# Substitutions in a minibinder for a tyrosine-type recombinase/integrase

The target is a tyrosine-type recombinase/integrase from Pasteurellaceae.

Target sequence: MKLLNAILNYAVYSLFLIPTNPCLKISTAFEPLKRGKNPAIKPDELPAFFDRLENSDTDLLTSYLIQWQLLTMVRPNEAVTAEWAEIDLDKKLWTIPPEKMKQTKASENKPHFVPLSKQALALLDRIKRLNRNSPYVFPSTRSKDGYLNRETANNAIRDNMGYRGKQTAHGLRKIASTYLHEQGVMPDVVEMCLAHTIKGIRGVYNEAEYLPHRQKALQKWGNFVAKCKARSHSKHLKLVA

Starting minibinder: NKEIDQEIISAVKELISDGMDPEFAKELKELLKEFKKASSDEEKIKIVEKMVEVVEKYIKELENQ

This is the structural model for those sequences.
């Protein structure tokens, strides 16, 4: 059975004949599901994403939450639980304590260090001017926990911005990783930005020693985000003139 | 139209607040002051055209970074 199936697939793919192998339909059925649970737009669609964000009824703090997740590449729960005490403005570094990170065998008891781009720092200044008097970066008086619900960003992207089935809050980090890969950033650096474990000999590099590479990557990403946002604003200004 | 003026002011202020390089931020701040003082729509349109030129320069600078 294994050998016969391998021969049939080789004949179909290598000779470009009519696909008569019944197993090919099973493979094809799984390929169209690239929209998985966390679909994401391509990096060049970010100007349109900002057009929709600016033209939606999305709450201002929710808009900042979306942009924070985009700029920092963190997961939704890591973003909504952010505290001012975790942020070192002098070092331009956000340290997410281990208990807030997704628990895996390899990541157990490890913090996640997030270098902050100029754009992420500017966003924090804008959030701070809201003057909510809260230990949380994204506070909410409507929540028992005192911070925005982890579904807040996703609900806004889906419902207010019209991205159902096309973009999720969790998928925001996918846009960033796609861009960074396209720019030739080392795969290990991108994986570290995603808080993924690097296995084998490459895993000898600890998170602190990769920090300068991650800082450069996140700044490159921040500059791209700023460009996309500026393109959105330039388009708007041209329309009103 | 006050609503359109406020949209322009908000868009420019938000862009300035987004970590823009100081040279571009300074130019936009000056244009924003001129925009707020302008008394005619014709003058306001000319100022907005200058704002667009500054933003386009900023976009090109970001492409080189």
């Amino acid at each position: 059975m294994k050998l016969l199936n391998a021969i049939l697939n080789y004949a179909v793919y290598s000779l470009f004949l009519i696909p008569t192998n019944p197993c090919l339909k099973i493979s094809t059925a799984f390929e169209p599901l690239k929209r998985g649970k966390n679909p994401a737009i391509k990096p060049d669609e970010l100007p349109a994403f900002f057009d929709r964000l600016e033209n939606s009824d999305t709450d201002l703090l929710t808009s900042y939450l979306i942009q924070w997740q985009l700029l920092t590449m963190v997961r939704p729960n890591e973003a909504v639980t952010a505290e001012w005490a975790e942020i070192d403005l002098d070092k331009k570094l956000w340290t997410i304590p281990p208990e807030k990170m997704k628990q895996t065998k390899a990541s157990e008891n490890k913090p996640h260090f997030v270098p902050l781009s100029k754009q992420a720092l500017a966003l924090l200044d804008r959030i701070k001017r809201l003057n909510r008097n809260s230990p949380y970066v994204f506070p909410s008086t409507r929540s028992k926990d005192g911070y925005l619900n982890r579904e807040t960003a996703n609900n806004a992207i889906r419902d207010n911005m019209g991205y159902r089935g096309k973009q999720t809050a969790h998928g925001l980090r996918k846009i960033a990783s796609t861009y960074l890969h396209e720019q030739g950033v080392m795969p290990d650096v991108v994986e570290m930005c995603l808080a993924h474990t690097i296995k084998g000999i490459r895993g000898v590099y600890n998170e602190a020693e990769y920090l300068p590479h991650r800082q450069k990557a996140l700044q490159k990403w921040g500059n791209f985000v700023a460009k996309c946002k500026a393109r959105s604003h330039s388009k708007h200004l041209k329309l009103v003139a | 139209n006050k609503e359109i003026d406020q949209e322009i002011i908000s868009a420019v202020k938000e862009l300035i607040s987004d970590g823009m390089d100081p040279e571009f931020a300074k130019e936009l701040k000056e244009l924003l002051k001129e925009f707020k003082k302008a008394s005619s729509d014709e003058e306001k349109i000319k100022i907005v055209e200058k704002m667009v030129e500054v933003v386009e320069k900023y976009i090109k600078e970001l492409e080189n970074q």

The structures and outcomes described here are computed predictions that no measurement has verified.

## Val52→Phe

With Val52→Phe in the binder's third helix, predicted binding is much weaker than for the starting design. Valine lies against the target's Leu237 and Lys238, whereas the phenylalanine variant cannot be placed reliably on the target. The ring is probably too large for the space between the helices. The starting design remains the current lead.

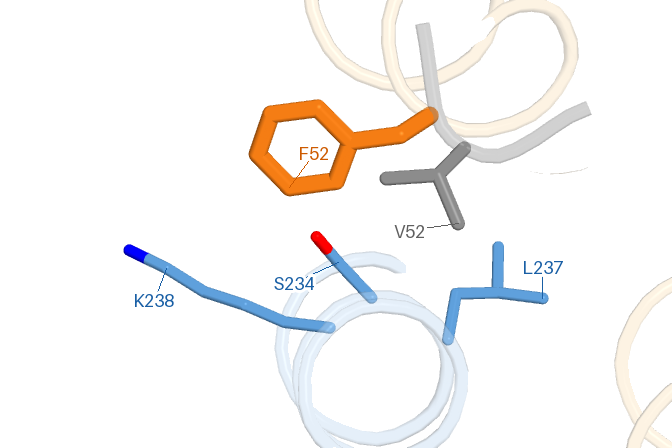
Val52→Phe, with the old side chain in gray, the new one in orange, and target residues Ser234, Leu237 and Lys238 in blue. These views use one predicted model apiece and draw its polar contacts as dashes; the description keeps to bonds found in a majority of the models.

## Asp18→Gln

The loop substitution Asp18→Gln makes predicted binding much weaker. Aspartate forms salt bridges with the target's Arg126 and Lys229. Glutamine is longer and neutral, and the model finds no convincing complex for it, which suggests that this basic patch needs a negative partner.

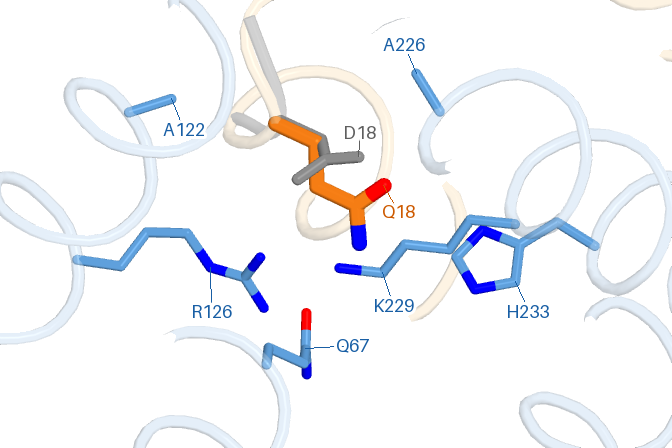
Asp18→Gln laid onto the earlier design's pose, with target residues including Arg126 and Lys229.

## Leu15→His

Predicted binding is far weaker after Leu15→His in the first helix. Leucine presents a nonpolar surface to the target's Ala230 and His233. The variant's placement is uncertain, but a plausible cost is burying a polar ring without suitable hydrogen-bond partners.

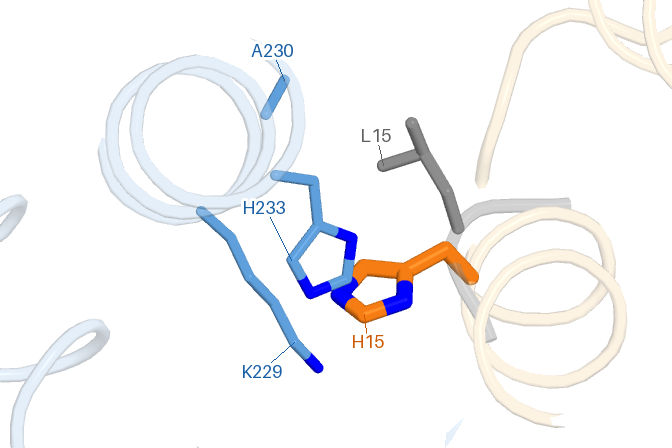
Leu15→His laid onto the earlier design's pose, beside target residues Lys229, Ala230 and His233.

## Ser17→Phe

Ser17→Phe gives much weaker predicted binding. The small serine, at the end of the first helix, rests against the target's Arg126. Aromatic rings can stack with arginine, but here no dependable binding arrangement emerges. A rigid, bulky hydrophobe may be a poor match for this charged surface.

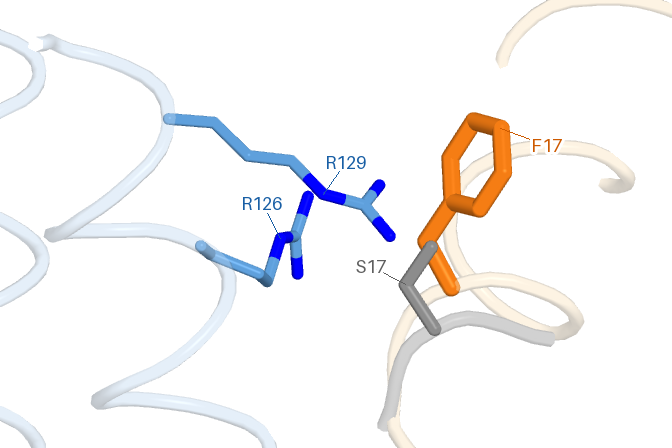
Ser17→Phe near target residues Arg126 and Arg129.

## Ile8→Val

With Ile8→Val in the first helix, predicted binding is much stronger. Valine is one carbon smaller and keeps isoleucine's contacts with the target's Leu237 and Val240. Elsewhere, binder Glu7 now meets target His236, and binder Ile45 meets target Ala241. The smaller side chain may let both binder helices settle more snugly against the end of the target chain. This design becomes the current lead.

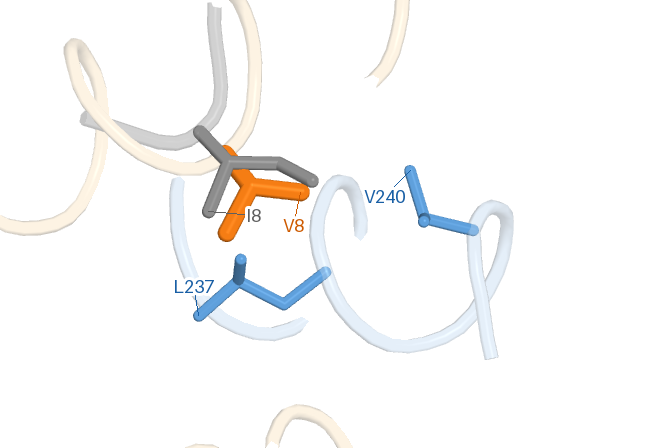
Ile8→Val with target residues Leu237 and Val240.

## Lys46→Ala

Lys46→Ala leaves predicted binding essentially unchanged. Neither side chain makes a lasting contact with the target from this third-helix position. The salt bridge between binder Asp18 and target Arg126 disappears without evident cost, although Asp18 still pairs with target Lys229. The substitution is not carried forward.

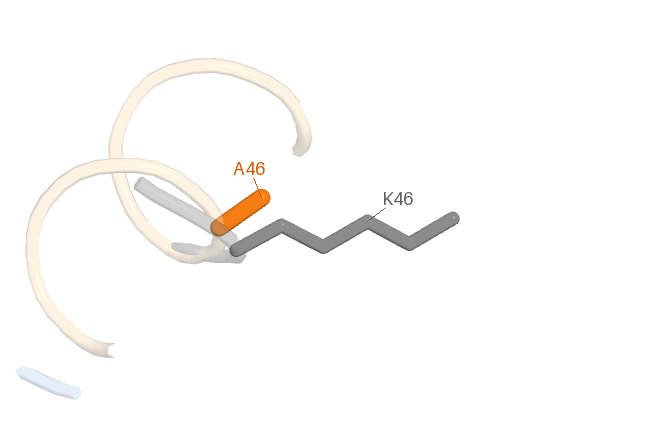
Lys46→Ala, with no target residue close enough to be drawn.

## Glu49→Met

Predicted binding becomes weaker with Glu49→Met in the third helix. Both residues only graze the target's Ala241. In the first helix, binder Ala11 gains contact with target His233, while binder Val8 loses contact with target Val240. A small shift of the binder could be responsible, but the contacts at position 49 do not explain the result.

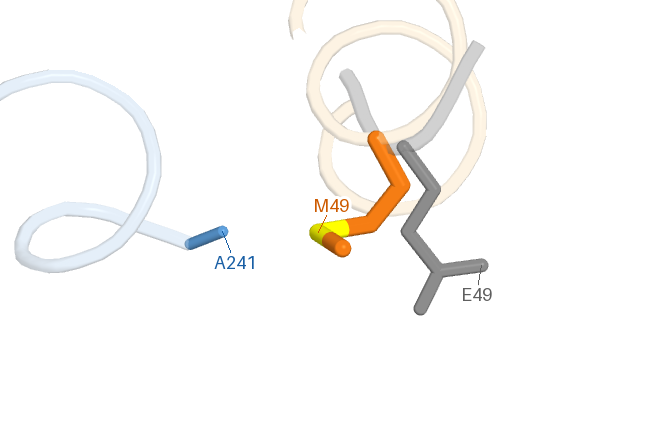
Glu49→Met near target residue Ala241.

## Asp21→Glu and Gln65→Tyr

Together, Asp21→Glu and Gln65→Tyr make predicted binding weaker. In the loop, glutamate preserves aspartate's salt bridge to the target's Lys118. At the binder's C-terminus, tyrosine leans against target Asn223 but lacks the hydrogen bond that glutamine makes there. Binder Ala11 also gains contact with target His233. The missing hydrogen bond is a possible cause, though the effects of the two substitutions cannot be separated.

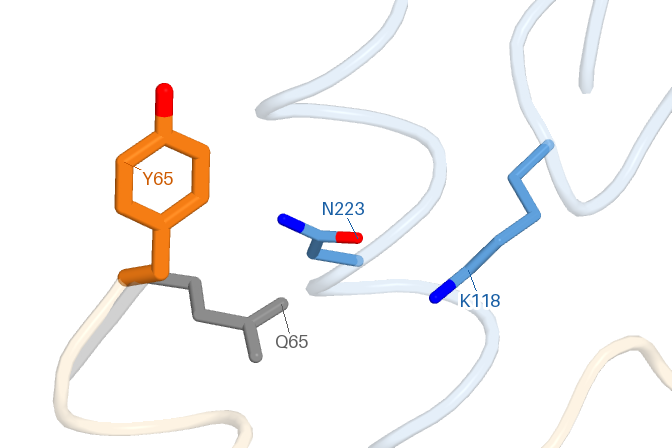
Gln65→Tyr, with target residues Lys118 and Asn223.

## Glu63→Trp

The design carrying Glu63→Trp has much weaker predicted binding. Near the end of the third helix, glutamate lies along the target's Lys227 and forms a salt bridge with its Arg231. Tryptophan yields no trustworthy complex. It removes the charge and adds considerable bulk, and either change could disturb this basic site.

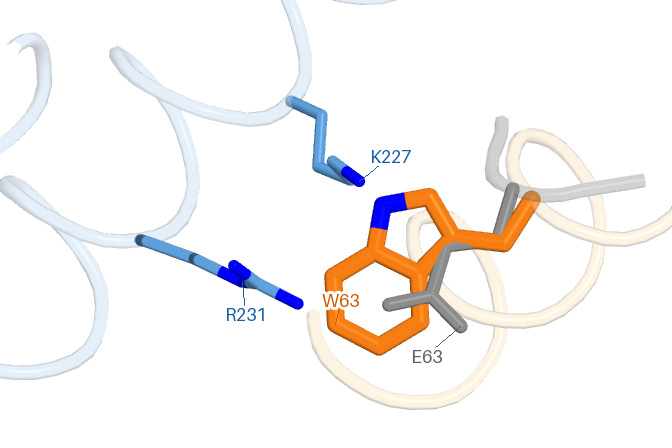
Glu63→Trp laid onto the earlier design's pose, beside target residues Lys227 and Arg231.

## Glu14→Arg and Ile45→Ser

Predicted binding is weaker when Glu14→Arg is combined with Ile45→Ser. In the first helix, Glu14 pairs with the target's Arg126 but sits near the like charge of target Glu54. Arginine bridges to Glu54 instead and still touches target His233. In the third helix, serine gives up most of isoleucine's contact with target Ala241. Relieving the repulsion apparently fails to offset the losses, but neither substitution can be blamed alone.

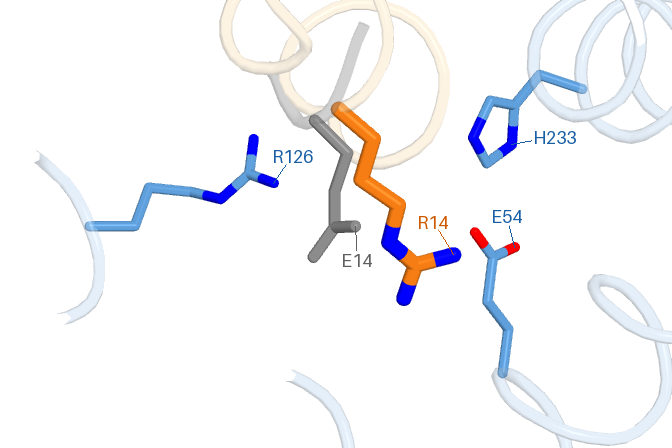
Glu14→Arg among target residues Glu54, Arg126 and His233.

## Ser17→Glu

Ser17→Glu makes no appreciable difference to predicted binding. In the current lead, serine only brushes the target's Ala122 and Arg126. Glutamate lies against Arg126 and adds a salt bridge to target Arg129. A flexible acid seems better tolerated here than phenylalanine, yet the new ion pair may only just repay the cost of displacing water. The current lead keeps serine.

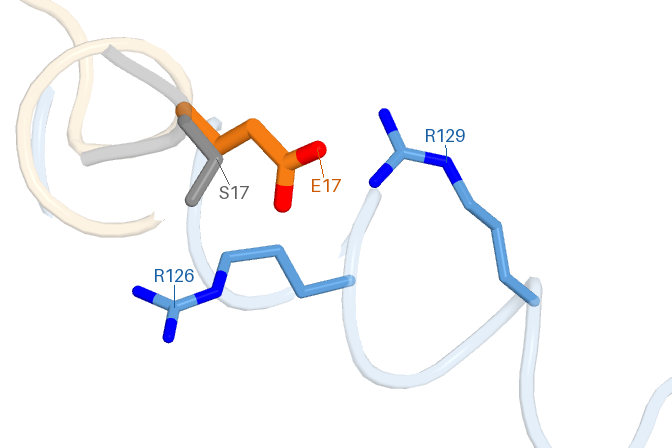
Ser17→Glu with target residues Arg126 and Arg129.

## Val12→Ala and Glu49→Arg

The pairing of Val12→Ala with Glu49→Arg gives stronger predicted binding. In the first helix, alanine loses valine's marginal contact with the target's Leu237. Arginine, like glutamate, only skims target Ala241. The visible gain lies elsewhere, as binder Val48 reaches target Val240. This could reflect a subtle adjustment of helix packing, but neither substitution is tested alone. Both are carried forward in the current lead.

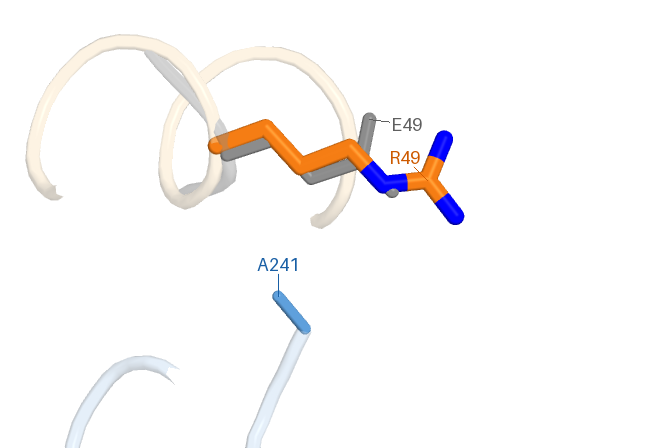
Glu49→Arg near target residue Ala241.

## Asp18→Ser

After Asp18→Ser, predicted binding is much weaker. The loop loses its salt bridges to the target's Arg126 and Lys229, leaving serine in faint contact with target Gln119, Ala122 and Lys229. Since a shorter and a longer neutral residue both fare badly, negative charge is probably what matters at this position.

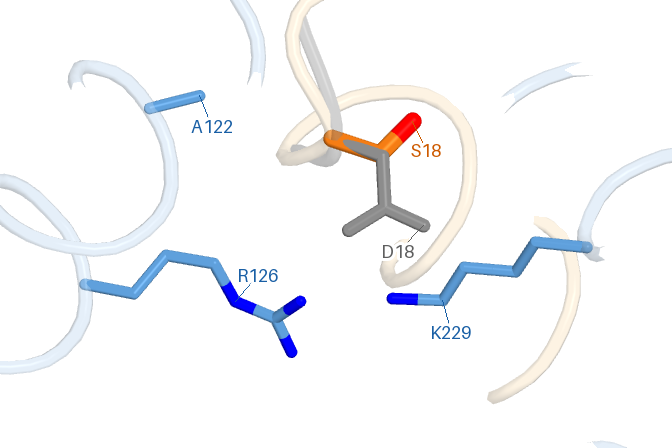
Asp18→Ser with target residues Ala122, Arg126 and Lys229.

## Glu63→Ser

Glu63→Ser leads to much weaker predicted binding. Serine makes a hydrogen bond to the target's Lys227, but the salt bridge to target Arg231 is gone. Crowding is an unlikely explanation for so small a residue, so the simplest reading of both the serine and tryptophan designs is that this site needs the carboxylate.

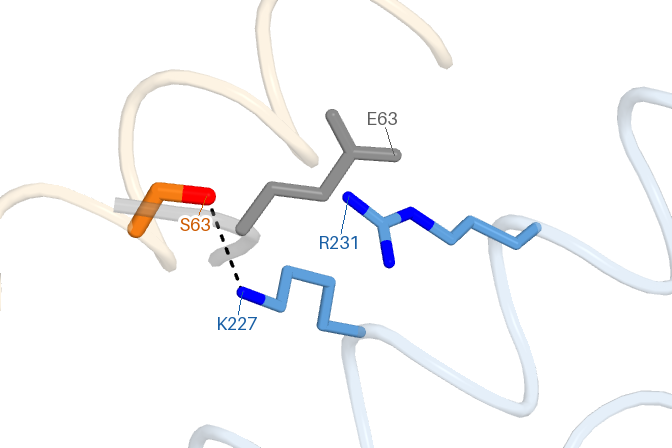
Glu63→Ser beside target residues Lys227 and Arg231.

## Ala11→Tyr

With Ala11→Tyr in the first helix, predicted binding is weaker. Alanine sits against the target's His233 and Leu237. Tyrosine retains these contacts, reaches target His236 and adds a backbone hydrogen bond with His233. Binder Glu14 also gains a salt bridge to target Lys229, while binder Glu7 loses its hydrogen bond to His236. The ring may impose strain that outweighs the gains, though the contacts alone do not settle the cause.

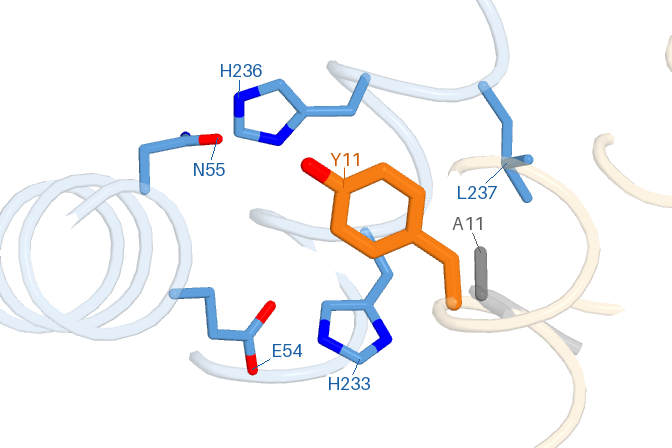
Ala11→Tyr with target residues including His233, His236 and Leu237.

## Glu14→Asp

Predicted binding is stronger with Glu14→Asp. Aspartate keeps the salt bridge to the target's Arg126 and the contact with its His233, and it adds a salt bridge to target Lys229 and a hydrogen bond to His233. The shorter side chain appears to hold the same charge in a better position, with less flexibility to lose on binding. This design becomes the current lead.

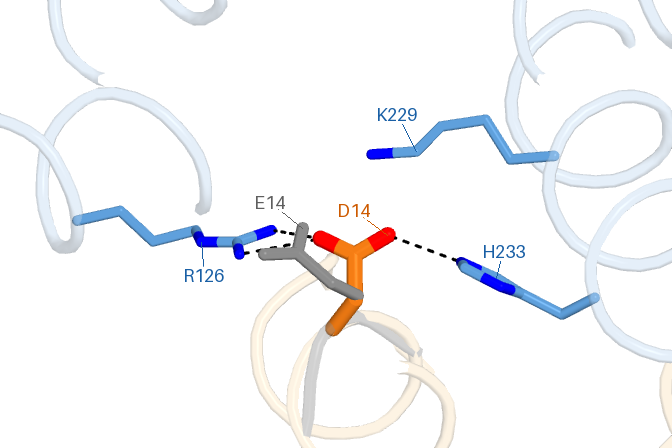
Glu14→Asp, with the old binder laid onto the new pose, beside target residues Arg126, Lys229 and His233.

## Ala11→Leu and Val48→Thr

Combining Ala11→Leu with Val48→Thr leaves predicted binding about level. Leucine extends alanine's contact with the target's His233 to His236 and Leu237. In the third helix, threonine keeps target Leu237 and Ala241 but loses Val240. Binder Val8 also parts from Val240, and binder Glu7 loses its contact and hydrogen bond with His236. Gains and losses may cancel, and neither substitution is retained.

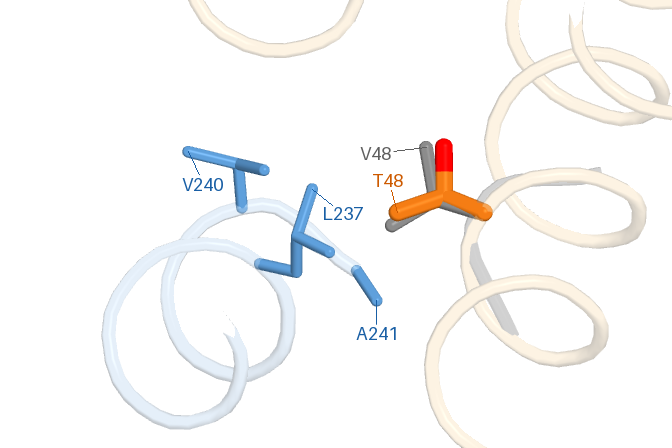
Val48→Thr with target residues Leu237, Val240 and Ala241.

## Ser10→Arg

With Ser10→Arg in the first helix, predicted binding stays much the same. Serine scarcely reaches the target's Glu54, whereas arginine forms a salt bridge with it. An ion pair at the rim of the interface may offer little once a long side chain has been immobilized to make it. The current lead is unchanged.

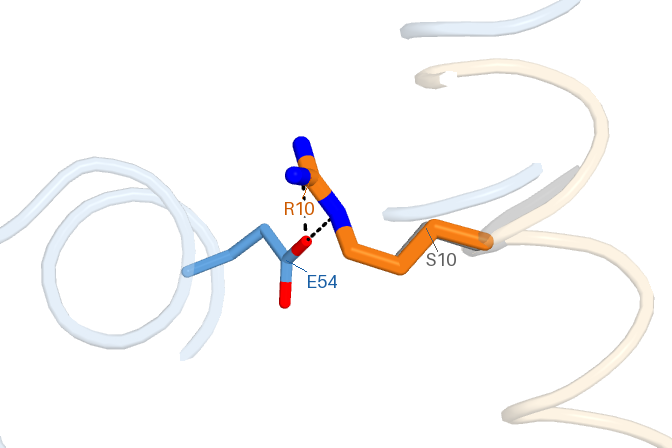
Ser10→Arg near target residue Glu54.

## The final design: Ile8→Val, Val12→Ala, Glu14→Asp and Glu49→Arg

The best design carries these four substitutions. Its predicted binding is much stronger than that of the starting design, and its interface is modelled with confidence.

Final sequence: NKEIDQEVISAAKDLISDGMDPEFAKELKELLKEFKKASSDEEKIKIVRKMVEVVEKYIKELENQ

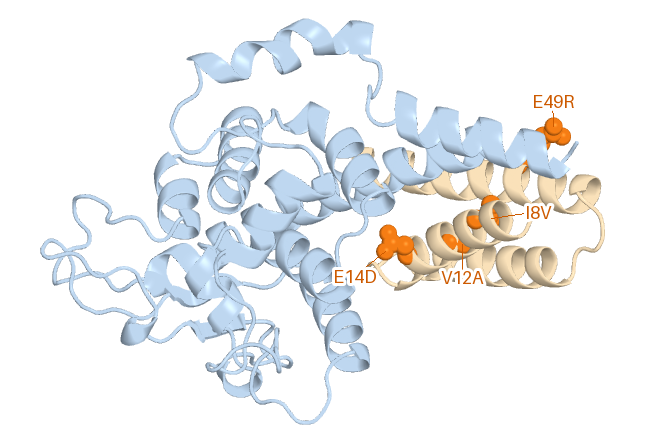
The whole final complex, with the target in pale blue, the binder in pale orange and the side chains that differ from the start as orange spheres.

## What this target wants from a binder

The predictions favor acidic side chains facing the target's basic patches. Binder Asp14 and Asp18 engage target Arg126 and Lys229, and binder Glu63 engages target Arg231. Aspartate is preferred to glutamate at position 14, and every neutral replacement tried at 18 or 63 is very costly. Further polar links join binder Asp21, Glu56 and Gln65 to target Lys118, Lys238 and Asn223, respectively, although none is tested in isolation.

Along the target helix running from Asn223 to Val240, the predictions favor closely fitted aliphatic side chains: valine at binder positions 8 and 52, and leucine at 15. Binder Ile45, Val48, Val55, Tyr58, Ile59 and Leu62 extend this largely nonpolar face, and alanine suffices at 11. Binder Ala12 and Arg49 are favored as a pair despite having little direct contact with the target.

The changes to avoid are large aromatic residues at binder positions 11, 17, 52 and 63, histidine at 15, and removal of the key carboxylates. Extra salt bridges from positions 10 and 17 bring no clear gain in predicted binding. The clearest modelled gains come from shortening an existing contact residue by one carbon while preserving its chemistry.